Engineer: One glutamate stands out on this target: an acid on a helix, with arginines for neighbours. The target is the anaerobic benzoate catabolism transcriptional regulator from Eubacteriales, possibly just one domain of it, and the binder is a nanobody. Here are the starting sequences.

Target: MGEKFIGKRITELRLMRNVSEYQMSLELGQSKSYVQGITSGKSLPSIKQLYNIADYFNMSLAEFFDESKMDSPILCEVRHEAQKLSDDDLMALLNIIRRMSSYMPD
Starting nanobody: QVQLVEYGGGSVQAGGYLRLSCVASGSTSGILVMGWYRQAPGKERELVASISSRGSTFYADSVKGRFTISRDNAKNTVYLQMNSLKPEDTAVYYCAAVGASGTGTRYWGQGTQVTVSS

Predicted starting complex, target first:
Amino acid sequence: MGEKFIGKRITELRLMRNVSEYQMSLELGQSKSYVQGITSGKSLPSIKQLYNIADYFNMSLAEFFDESKMDSPILCEVRHEAQKLSDDDLMALLNIIRRMSSYMPD
Amino acid sequence: QVQLVEYGGGSVQAGGYLRLSCVASGSTSGILVMGWYRQAPGKERELVASISSRGSTFYADSVKGRFTISRDNAKNTVYLQMNSLKPEDTAVYYCAAVGASGTGTRYWGQGTQVTVSS
């Protein structure tokens, strides 16, 4: 679990509810920039703050941190199809992926 | 630049069902959330349901239990199954998409009319 997960999860859940960072901060009873500070990575919320944020989204803290849903839909499909391949075919695919990733400018 | 096209609108009797679909094209890899909004005459556009790229779903209270949002990742398509339709569900339904980065601007489809008669 990467340290940017908290900000990304908040952004996902906020966008699903069509709530701005400013509006969410106000609804949490915090300063105008509270949510922006967390989602930008400028501040890391305390455990108490995480419970309040999870409660805001009507979920447990365990549900908030569930990493099983972080991947893109396309990446999930690639992973699903790749599971059907033999190790030999996976090695061929891996070589292609490495060429594509090393060729693409950062 | 994301283009969204809605399909599946129409007229149905109360208690009936419809299935809407929304096909996304263009620069779709950055889309984090897709969803459905609706706007009845004289009312503000309201969020109906949304689905994240991870498959998490959200529903407005007025449709929870009756509507189901789903997606087909391979086709960049999001569906809204609308069951037990009521006259108050009558509205223009809009597909929307938004990414985590950039301006935060939502992309909108042109809308599809849903009419539920009693």
């Amino acid at each position: 679990m990467g340290e940017k997960f908290i900000g990304k999860r908040i952004t996902e859940l906020r966008l699903m509810r069509n709530v701005s960072e400013y509006q969410m901060s106000l609804e949490l009873g915090q300063s105008k920039s509270y949510v922006q500070g967390i989602t930008s990575g400028k501040s890391l919320p305390s455990i108490k703050q995480l419970y309040n944020i999870a409660d805001y989204f009507n979920m447990s803290l365990a549900e908030f941190f569930d990493e099983s849903k972080m991947d893109s839909p396309i990446l999930c499909e690639v992973r699903h199809e790749a599971q059907k391949l033999s190790d030999d075919d996976l090695m061929a695919l891996l070589n292609i992926i490495r060429r594509m990733s090393s060729y693409m400018p950062d | 630049q994301v283009q969204l096209v809605e399909y599946g609108g129409g007229s149905v009797q109360a208690g009936g069902y419809l299935r809407l679909s929304c096909v996304a094209s263009g620069s779709t890899s950055g889309i984090l959330v897709m969803g459905w909004y609706r706007q009845a005459p004289g009312k503000e556009r309201e969020l109906v349901a949304s689905i994240s790229s991870r498959g998490s779903t959200f529903y407005a209270d007025s449709v929870k239990g009756r509507f189901t949002i789903s997606r087909d990742n391979a086709k960049n398509t999001v569906y809204l199954q609308m069951n037990s339709l009521k006259p108050e569900d009558t509205a223009v339904y809009y597909c929307a998409a938004v990414g985590a980065s950039g301006t935060g601007t939502r992309y909108w489809g042109q809308g599809t009319q849903v009419t539920v008669s009693s």

Engineer: How does the nanobody meet that glutamate?

Analyst: It is target E12, close to R9, R14 and R17. Binder S52 and R54, both in CDR2, reach it. Nearby, binder V33, S50 and S56 rest on target M16, F58 lies against R17, and V98 in CDR3 meets L15. Numbering simply runs along each chain. Every structure and outcome we discuss is a model's prediction; no assay stands behind any of it.

Engineer: The first step pairs R54Y with G104D. R54 forms a salt bridge with E12 and hydrogen-bonds to the backbone of D66, but has R9's like charge close by. G104, in CDR3, has no steady contact. Briefly: R54Y plus G104D and predicted binding?

Analyst: Improves it, plainly, so both mutations enter the running best. Y54 now lies against E12, K69, M70 and D71, while D104 forms a salt bridge with R14 and touches L15. A likely reason is that opposite charges now meet at R14, but this step can't divide the credit between the two.

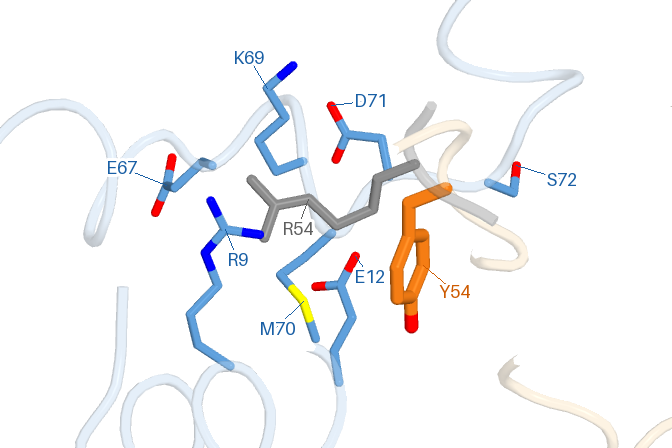
R54Y, with the old side chain in gray, the new one in orange and target residues including R9, E12, K69 and M70 in blue. Here and below, any dashes link polar atoms that lie close in one sampled model; the text follows the consensus of the predictions, so the two can differ.

Engineer: Next is F58H, at the end of CDR2, where F58 packs against M16 and R17. Is predicted binding gained or reduced with F58H?

Analyst: Reduced, so F58 stays. The model gives no trustworthy placement for H58, so there are no new contacts to read. Histidine is smaller and more polar than phenylalanine, which probably suits the M16 side chain less well.

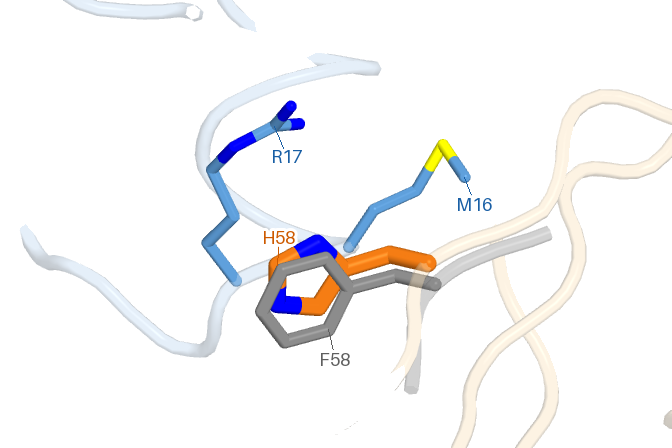
F58H beside target M16 and R17.

Engineer: Now S56N, also in CDR2. S56 only rests on M16. Can you tell me whether S56N is predicted to improve or worsen binding to the target?

Analyst: Improve it, plainly, and N56 joins the running best. It keeps M16, adds a hydrogen bond to E12 and another to the backbone of K69, and packs on K69 too. Asparagine's longer, polar side chain presumably reaches partners that serine can't.

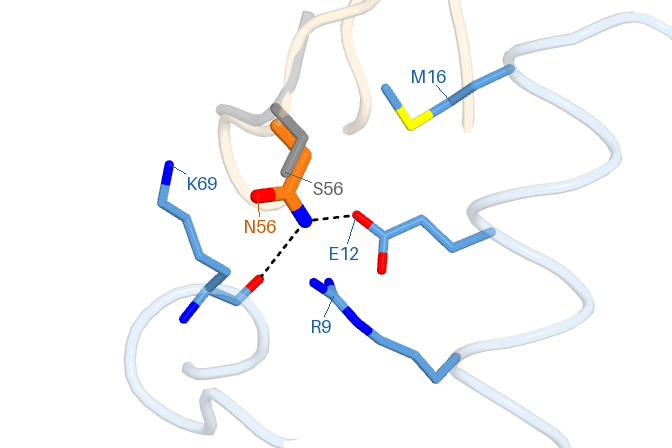
S56N near target R9, E12, M16 and K69.

Engineer: The next step returns to F58H, this time with D104V. F58 covers M16 and R17; D104 holds the salt bridge with R14 and touches L15. Pick the right word for the F58H and D104V variant's predicted binding: stronger or weaker?

Analyst: Weaker, by a large margin, and the running best stands. Neither new side chain gets a reliable position. Valine carries no charge to answer R14, which may add to the harm already predicted for F58H alone, though D104V isn't isolated here.

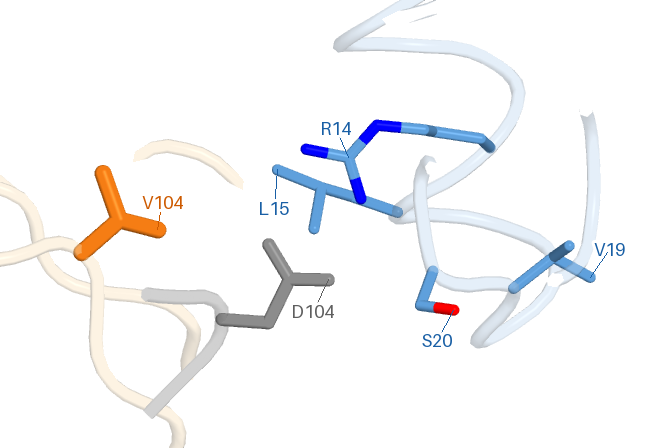
D104V laid onto the earlier design's pose, near target R14, L15, V19 and S20.

Engineer: Y54L next. Y54 packs against E12, K69, M70 and D71. Up, down, or flat: predicted binding after Y54L?

Analyst: Down, plainly, so Y54 remains. L54 makes only slight contact with R9, E12, K69 and M70, and neighbouring N56 loses both its packing on K69 and its hydrogen bond to that residue's backbone. Leucine is smaller and has no aromatic ring, so it probably covers this patch less fully.

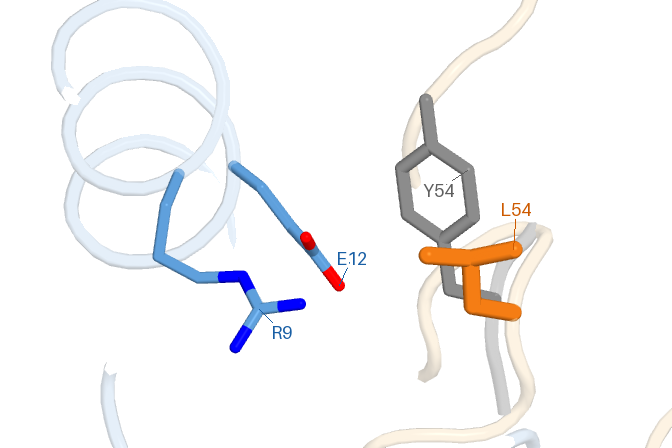
Y54L, with the old binder laid onto the new pose, near target R9 and E12.

Engineer: Then S50V with D104E. S50, in CDR2, packs on M16 and hydrogen-bonds to its backbone; D104 pairs with R14. Would the S50V and D104E variant be expected to hurt the binder's grip on the target?

Analyst: Yes, it would weaken binding heavily, and neither mutation is kept. Both new side chains lack a dependable pose. Valine's side chain can't hydrogen-bond, a plausible cost at 50. Glutamate keeps the negative charge but is longer, and the step can't say whether that matters.

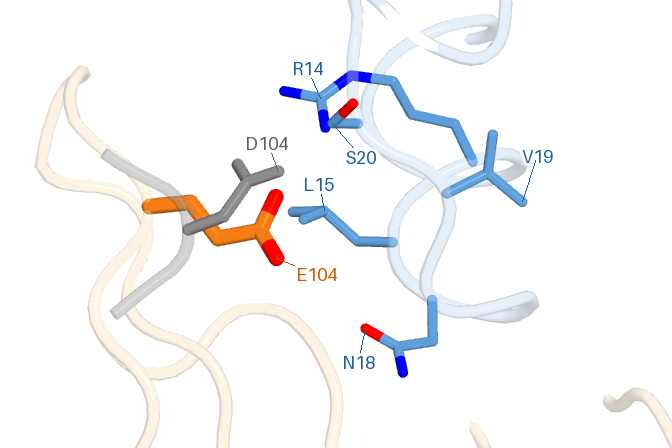
D104E laid onto the earlier design's pose, near target R14, L15, N18, V19 and S20.

Engineer: Another CDR2 pair: S52Y and T57I. S52 hydrogen-bonds to E12 and packs on E12 and M16, while T57 just grazes M16. Briefly: S52Y plus T57I and predicted binding?

Analyst: Impairs it severely; the running best is unchanged. The model can't settle either side chain. Tyrosine is far bulkier than serine and may not fit in that small space, but with two mutations together that remains a guess.

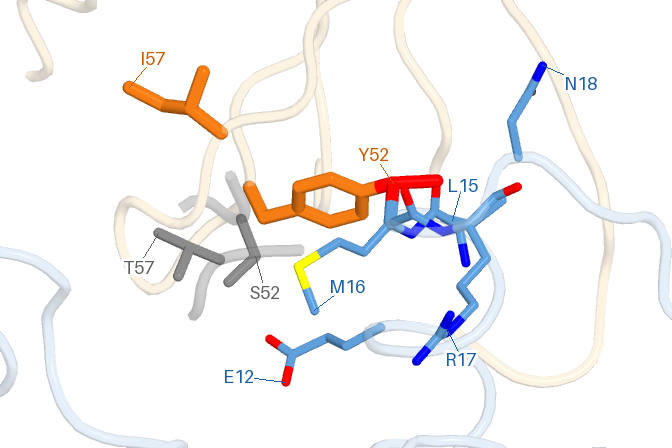
S52Y and T57I near target E12, L15, M16, R17 and N18.

Engineer: On to CDR3 with A100Y. A100 makes only slight contact with T11 and L15. Is predicted binding gained or reduced with A100Y?

Analyst: Gained, by a large margin, and Y100 goes into the running best. It packs on T11 and E21 and hydrogen-bonds to E21. Some contacts disappear elsewhere: L32 with E12, Y54 with K69, and R106 with the backbone of L15. The larger side chain, with its hydroxyl, probably more than repays them.

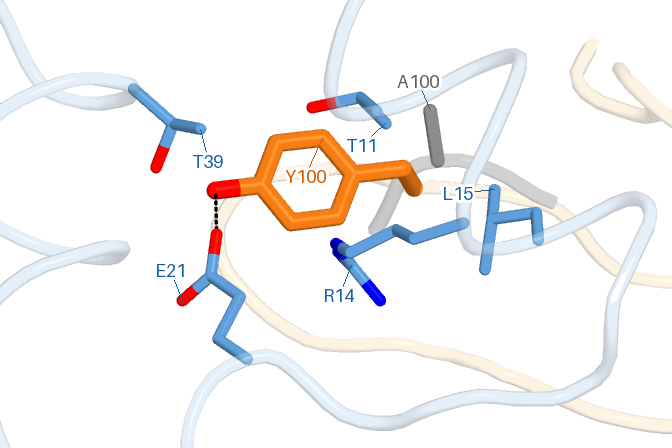
A100Y near target T11, R14, L15, E21 and T39.

Engineer: V33G, in CDR1, comes next. V33 packs on L15 and M16. Can you tell me whether V33G is predicted to improve or worsen binding to the target?

Analyst: Worsen it, by a large margin, so V33 stays. G33 only brushes M16, and the whole pose shifts. Y54 picks up E67 and K69 but leaves M70, I51 gains M70, and N56 loses its hydrogen bond to E12 and its packing on M16. Glycine has no side chain to cover the target's greasy residues, the likely root of the trouble.

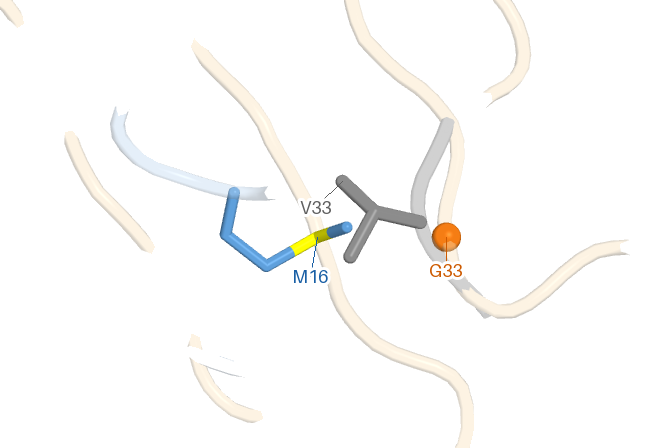
V33G, with the old binder laid onto the new pose, near target M16.

Engineer: Now S53R with Y100P. S53, in CDR2, touches P73 lightly; Y100 packs on T11 and E21 and hydrogen-bonds to E21. Pick the right word for this variant's predicted binding: stronger or weaker?

Analyst: Weaker, plainly, and neither mutation is carried forward. R53 still only grazes P73, while P100 keeps just faint contact with T11 and L15. Proline's side chain can't hydrogen-bond to E21, so position 100 is the likelier culprit, though the pair isn't separated.

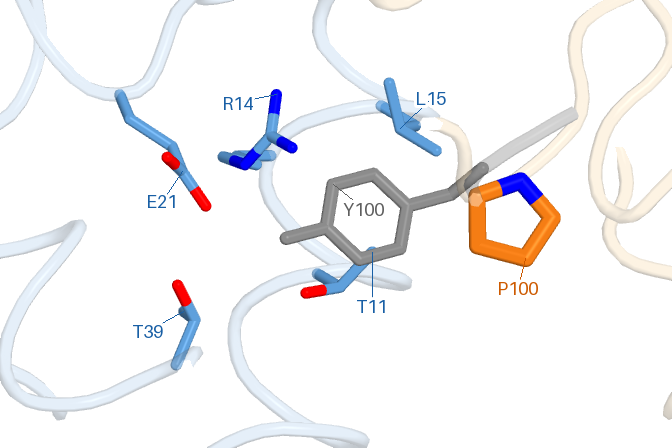
Y100P near target T11, R14, L15, E21 and T39.

Engineer: F58A puts a much smaller side chain where F58 meets M16 and R17. Up, down, or flat: predicted binding after F58A?

Analyst: Down, and far down; F58 is retained. A58 has no pose worth trusting. Alanine offers little surface to either target residue, which fits the loss predicted for histidine here as well.

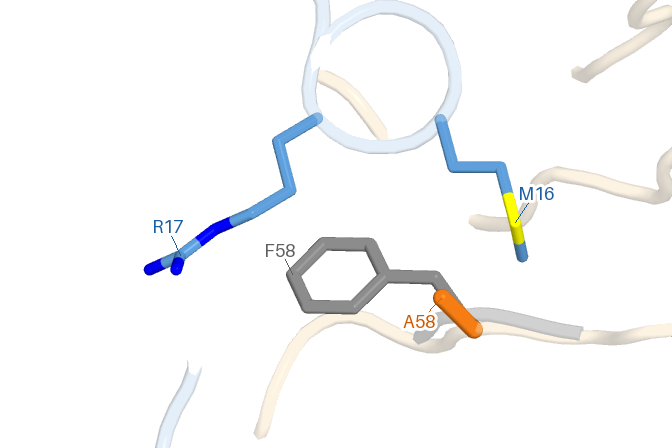
F58A beside target M16 and R17.

Engineer: D104Q tests the salt bridge to R14 by itself. D104 also packs on L15. Would the D104Q variant be expected to hurt the binder's grip on the target?

Analyst: Yes, it would weaken binding greatly, so D104 stays. The model finds no firm position for Q104. Glutamine is polar but uncharged, so the loss of charge pairing with R14 is the natural suspect.

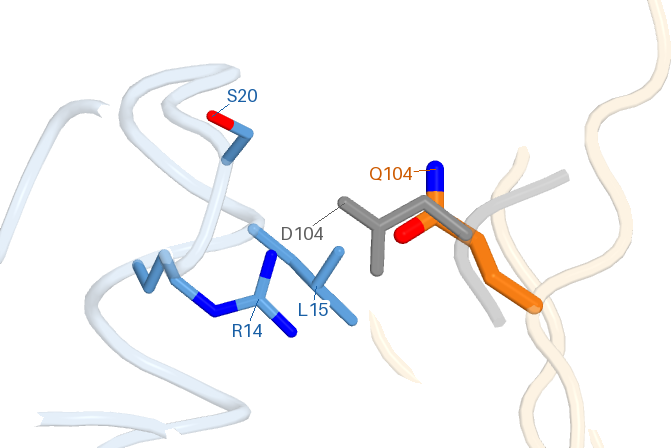
D104Q near target R14, L15 and S20.

Engineer: Next, Y54H with R106L. Y54 packs on E12, M70 and D71; R106, in CDR3, hydrogen-bonds to N18. Briefly: Y54H plus R106L and predicted binding?

Analyst: Impairs it, plainly, leaving the running best as it was. H54 hydrogen-bonds to E12 and to the backbone of M70, and still packs on M70 and D71. L106 has no steady contact, though Y37 gains a hydrogen bond to N18. The contacts don't clearly explain the drop, and the blame can't be divided.

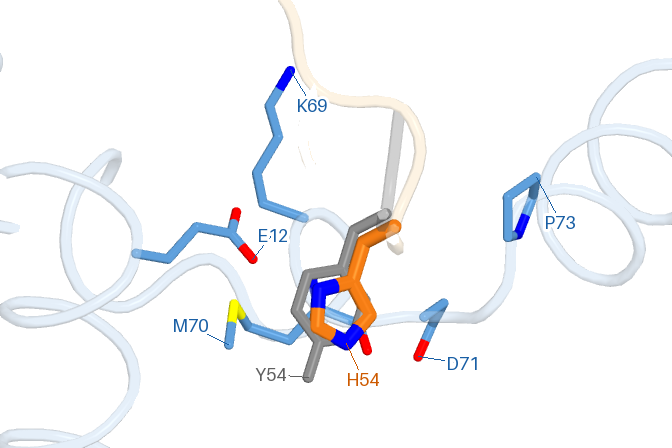
Y54H near target E12, K69, M70, D71 and P73.

Engineer: S50A removes little more than a hydroxyl from the side chain that packs on M16 and bonds to its backbone. Is predicted binding gained or reduced with S50A?

Analyst: Reduced, by a large margin, so serine remains. A50's placement is unreliable. Alanine can't make that hydrogen bond, and nor could valine, so the lost bond is a reasonable explanation.

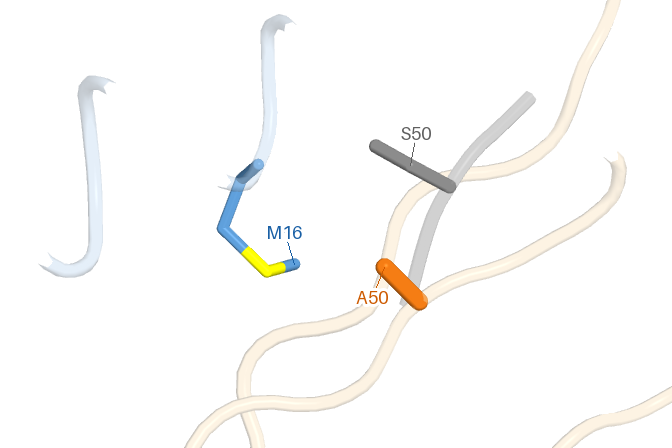
S50A beside target M16.

Engineer: D104N keeps nearly the size of D104, which pairs with R14 and packs on L15. Can you tell me whether D104N is predicted to improve or worsen binding to the target?

Analyst: Worsen it, by a large margin; D104 is kept. N104 touches R14 and L15 only faintly, and Y100 loses its hydrogen bond to E21. New packing appears from L32 to E12, Y54 to K69 and N73 to P73, without rescuing the prediction. With size nearly matched, the missing charge is the likeliest cause.

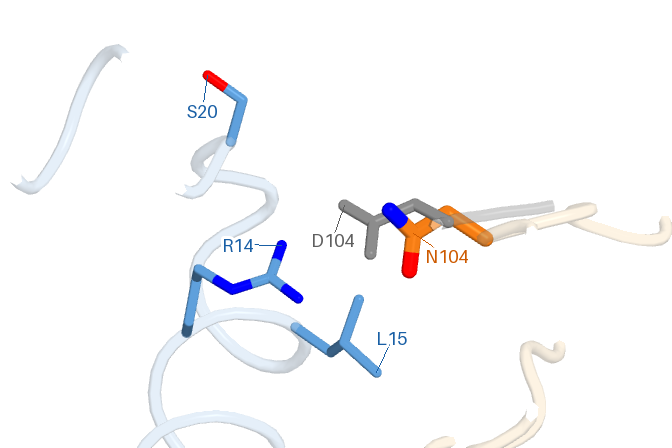
D104N near target R14, L15 and S20.

Engineer: S53A, then, where S53 lightly touches P73. Pick the right word for the S53A variant's predicted binding: stronger or weaker?

Analyst: Neither; about equal, so the running best doesn't change. A53 has no steady target contact, and S53 had little to lose.

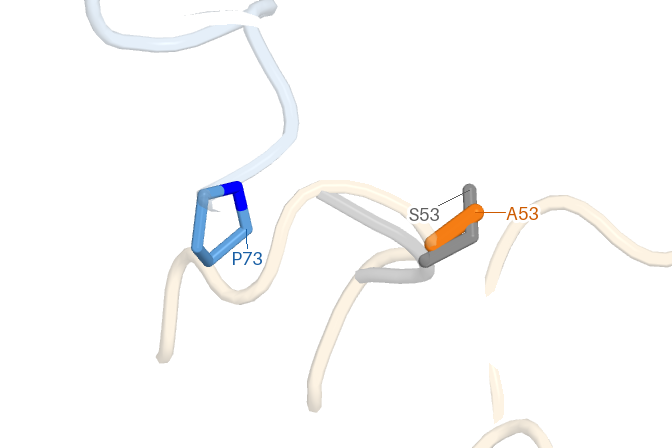
S53A near target P73.

Engineer: And D104Y, an aromatic ring in place of the acid that meets R14 and L15? Up, down, or flat: predicted binding after D104Y?

Analyst: Down, far down, and D104 holds its place. Y104 gets no credible pose. Tyrosine is much larger and brings no negative charge, so it probably can't replace the pairing with R14.

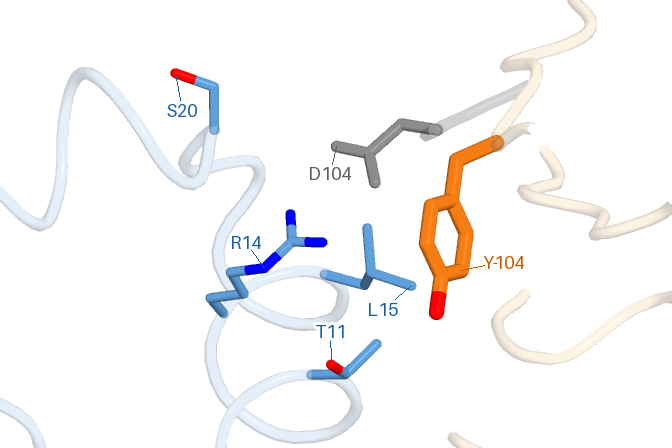
D104Y laid onto the earlier design's pose, near target T11, R14, L15 and S20.

Engineer: That was the last step. Which design finishes as the overall best?

Analyst: The one that gained A100Y. It carries R54Y, S56N, A100Y and G104D, and is predicted to bind far better than the start, with moderate confidence in its interface.

Final nanobody: QVQLVEYGGGSVQAGGYLRLSCVASGSTSGILVMGWYRQAPGKERELVASISSYGNTFYADSVKGRFTISRDNAKNTVYLQMNSLKPEDTAVYYCAAVGYSGTDTRYWGQGTQVTVSS

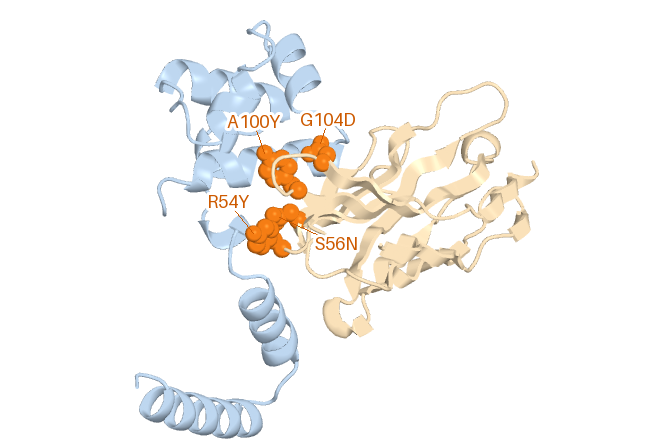
The whole final complex, with the target in pale blue, the binder in pale orange and the side chains that differ from the start as orange spheres.

Engineer: So what does this target want from a binder?

Analyst: The predictions favor an acid facing R14, and specifically aspartate at 104: asparagine, glutamine and tyrosine each lose heavily there alone. Valine and glutamate also fail, but only alongside other mutations. At 100 they favor tyrosine, which reaches T11 and E21; alanine is far poorer, and proline looks poor in a paired step.

Around M16 they favor close cover: phenylalanine at 58, not histidine or alanine; valine at 33, not glycine; and a small side chain at 50 that can hydrogen-bond, as serine does and alanine doesn't. Near E12 and K69, asparagine at 56 beats serine, and tyrosine at 54 beats leucine.

Some doubt remains. Histidine at 54 was tried only with R106L, and tyrosine at 52 only with T57I, so keeping Y54, R106 and S52 is the cautious choice. Position 53 looks free to vary between serine and alanine. Above all, avoid giving up the charge at R14 or thinning the cover over M16.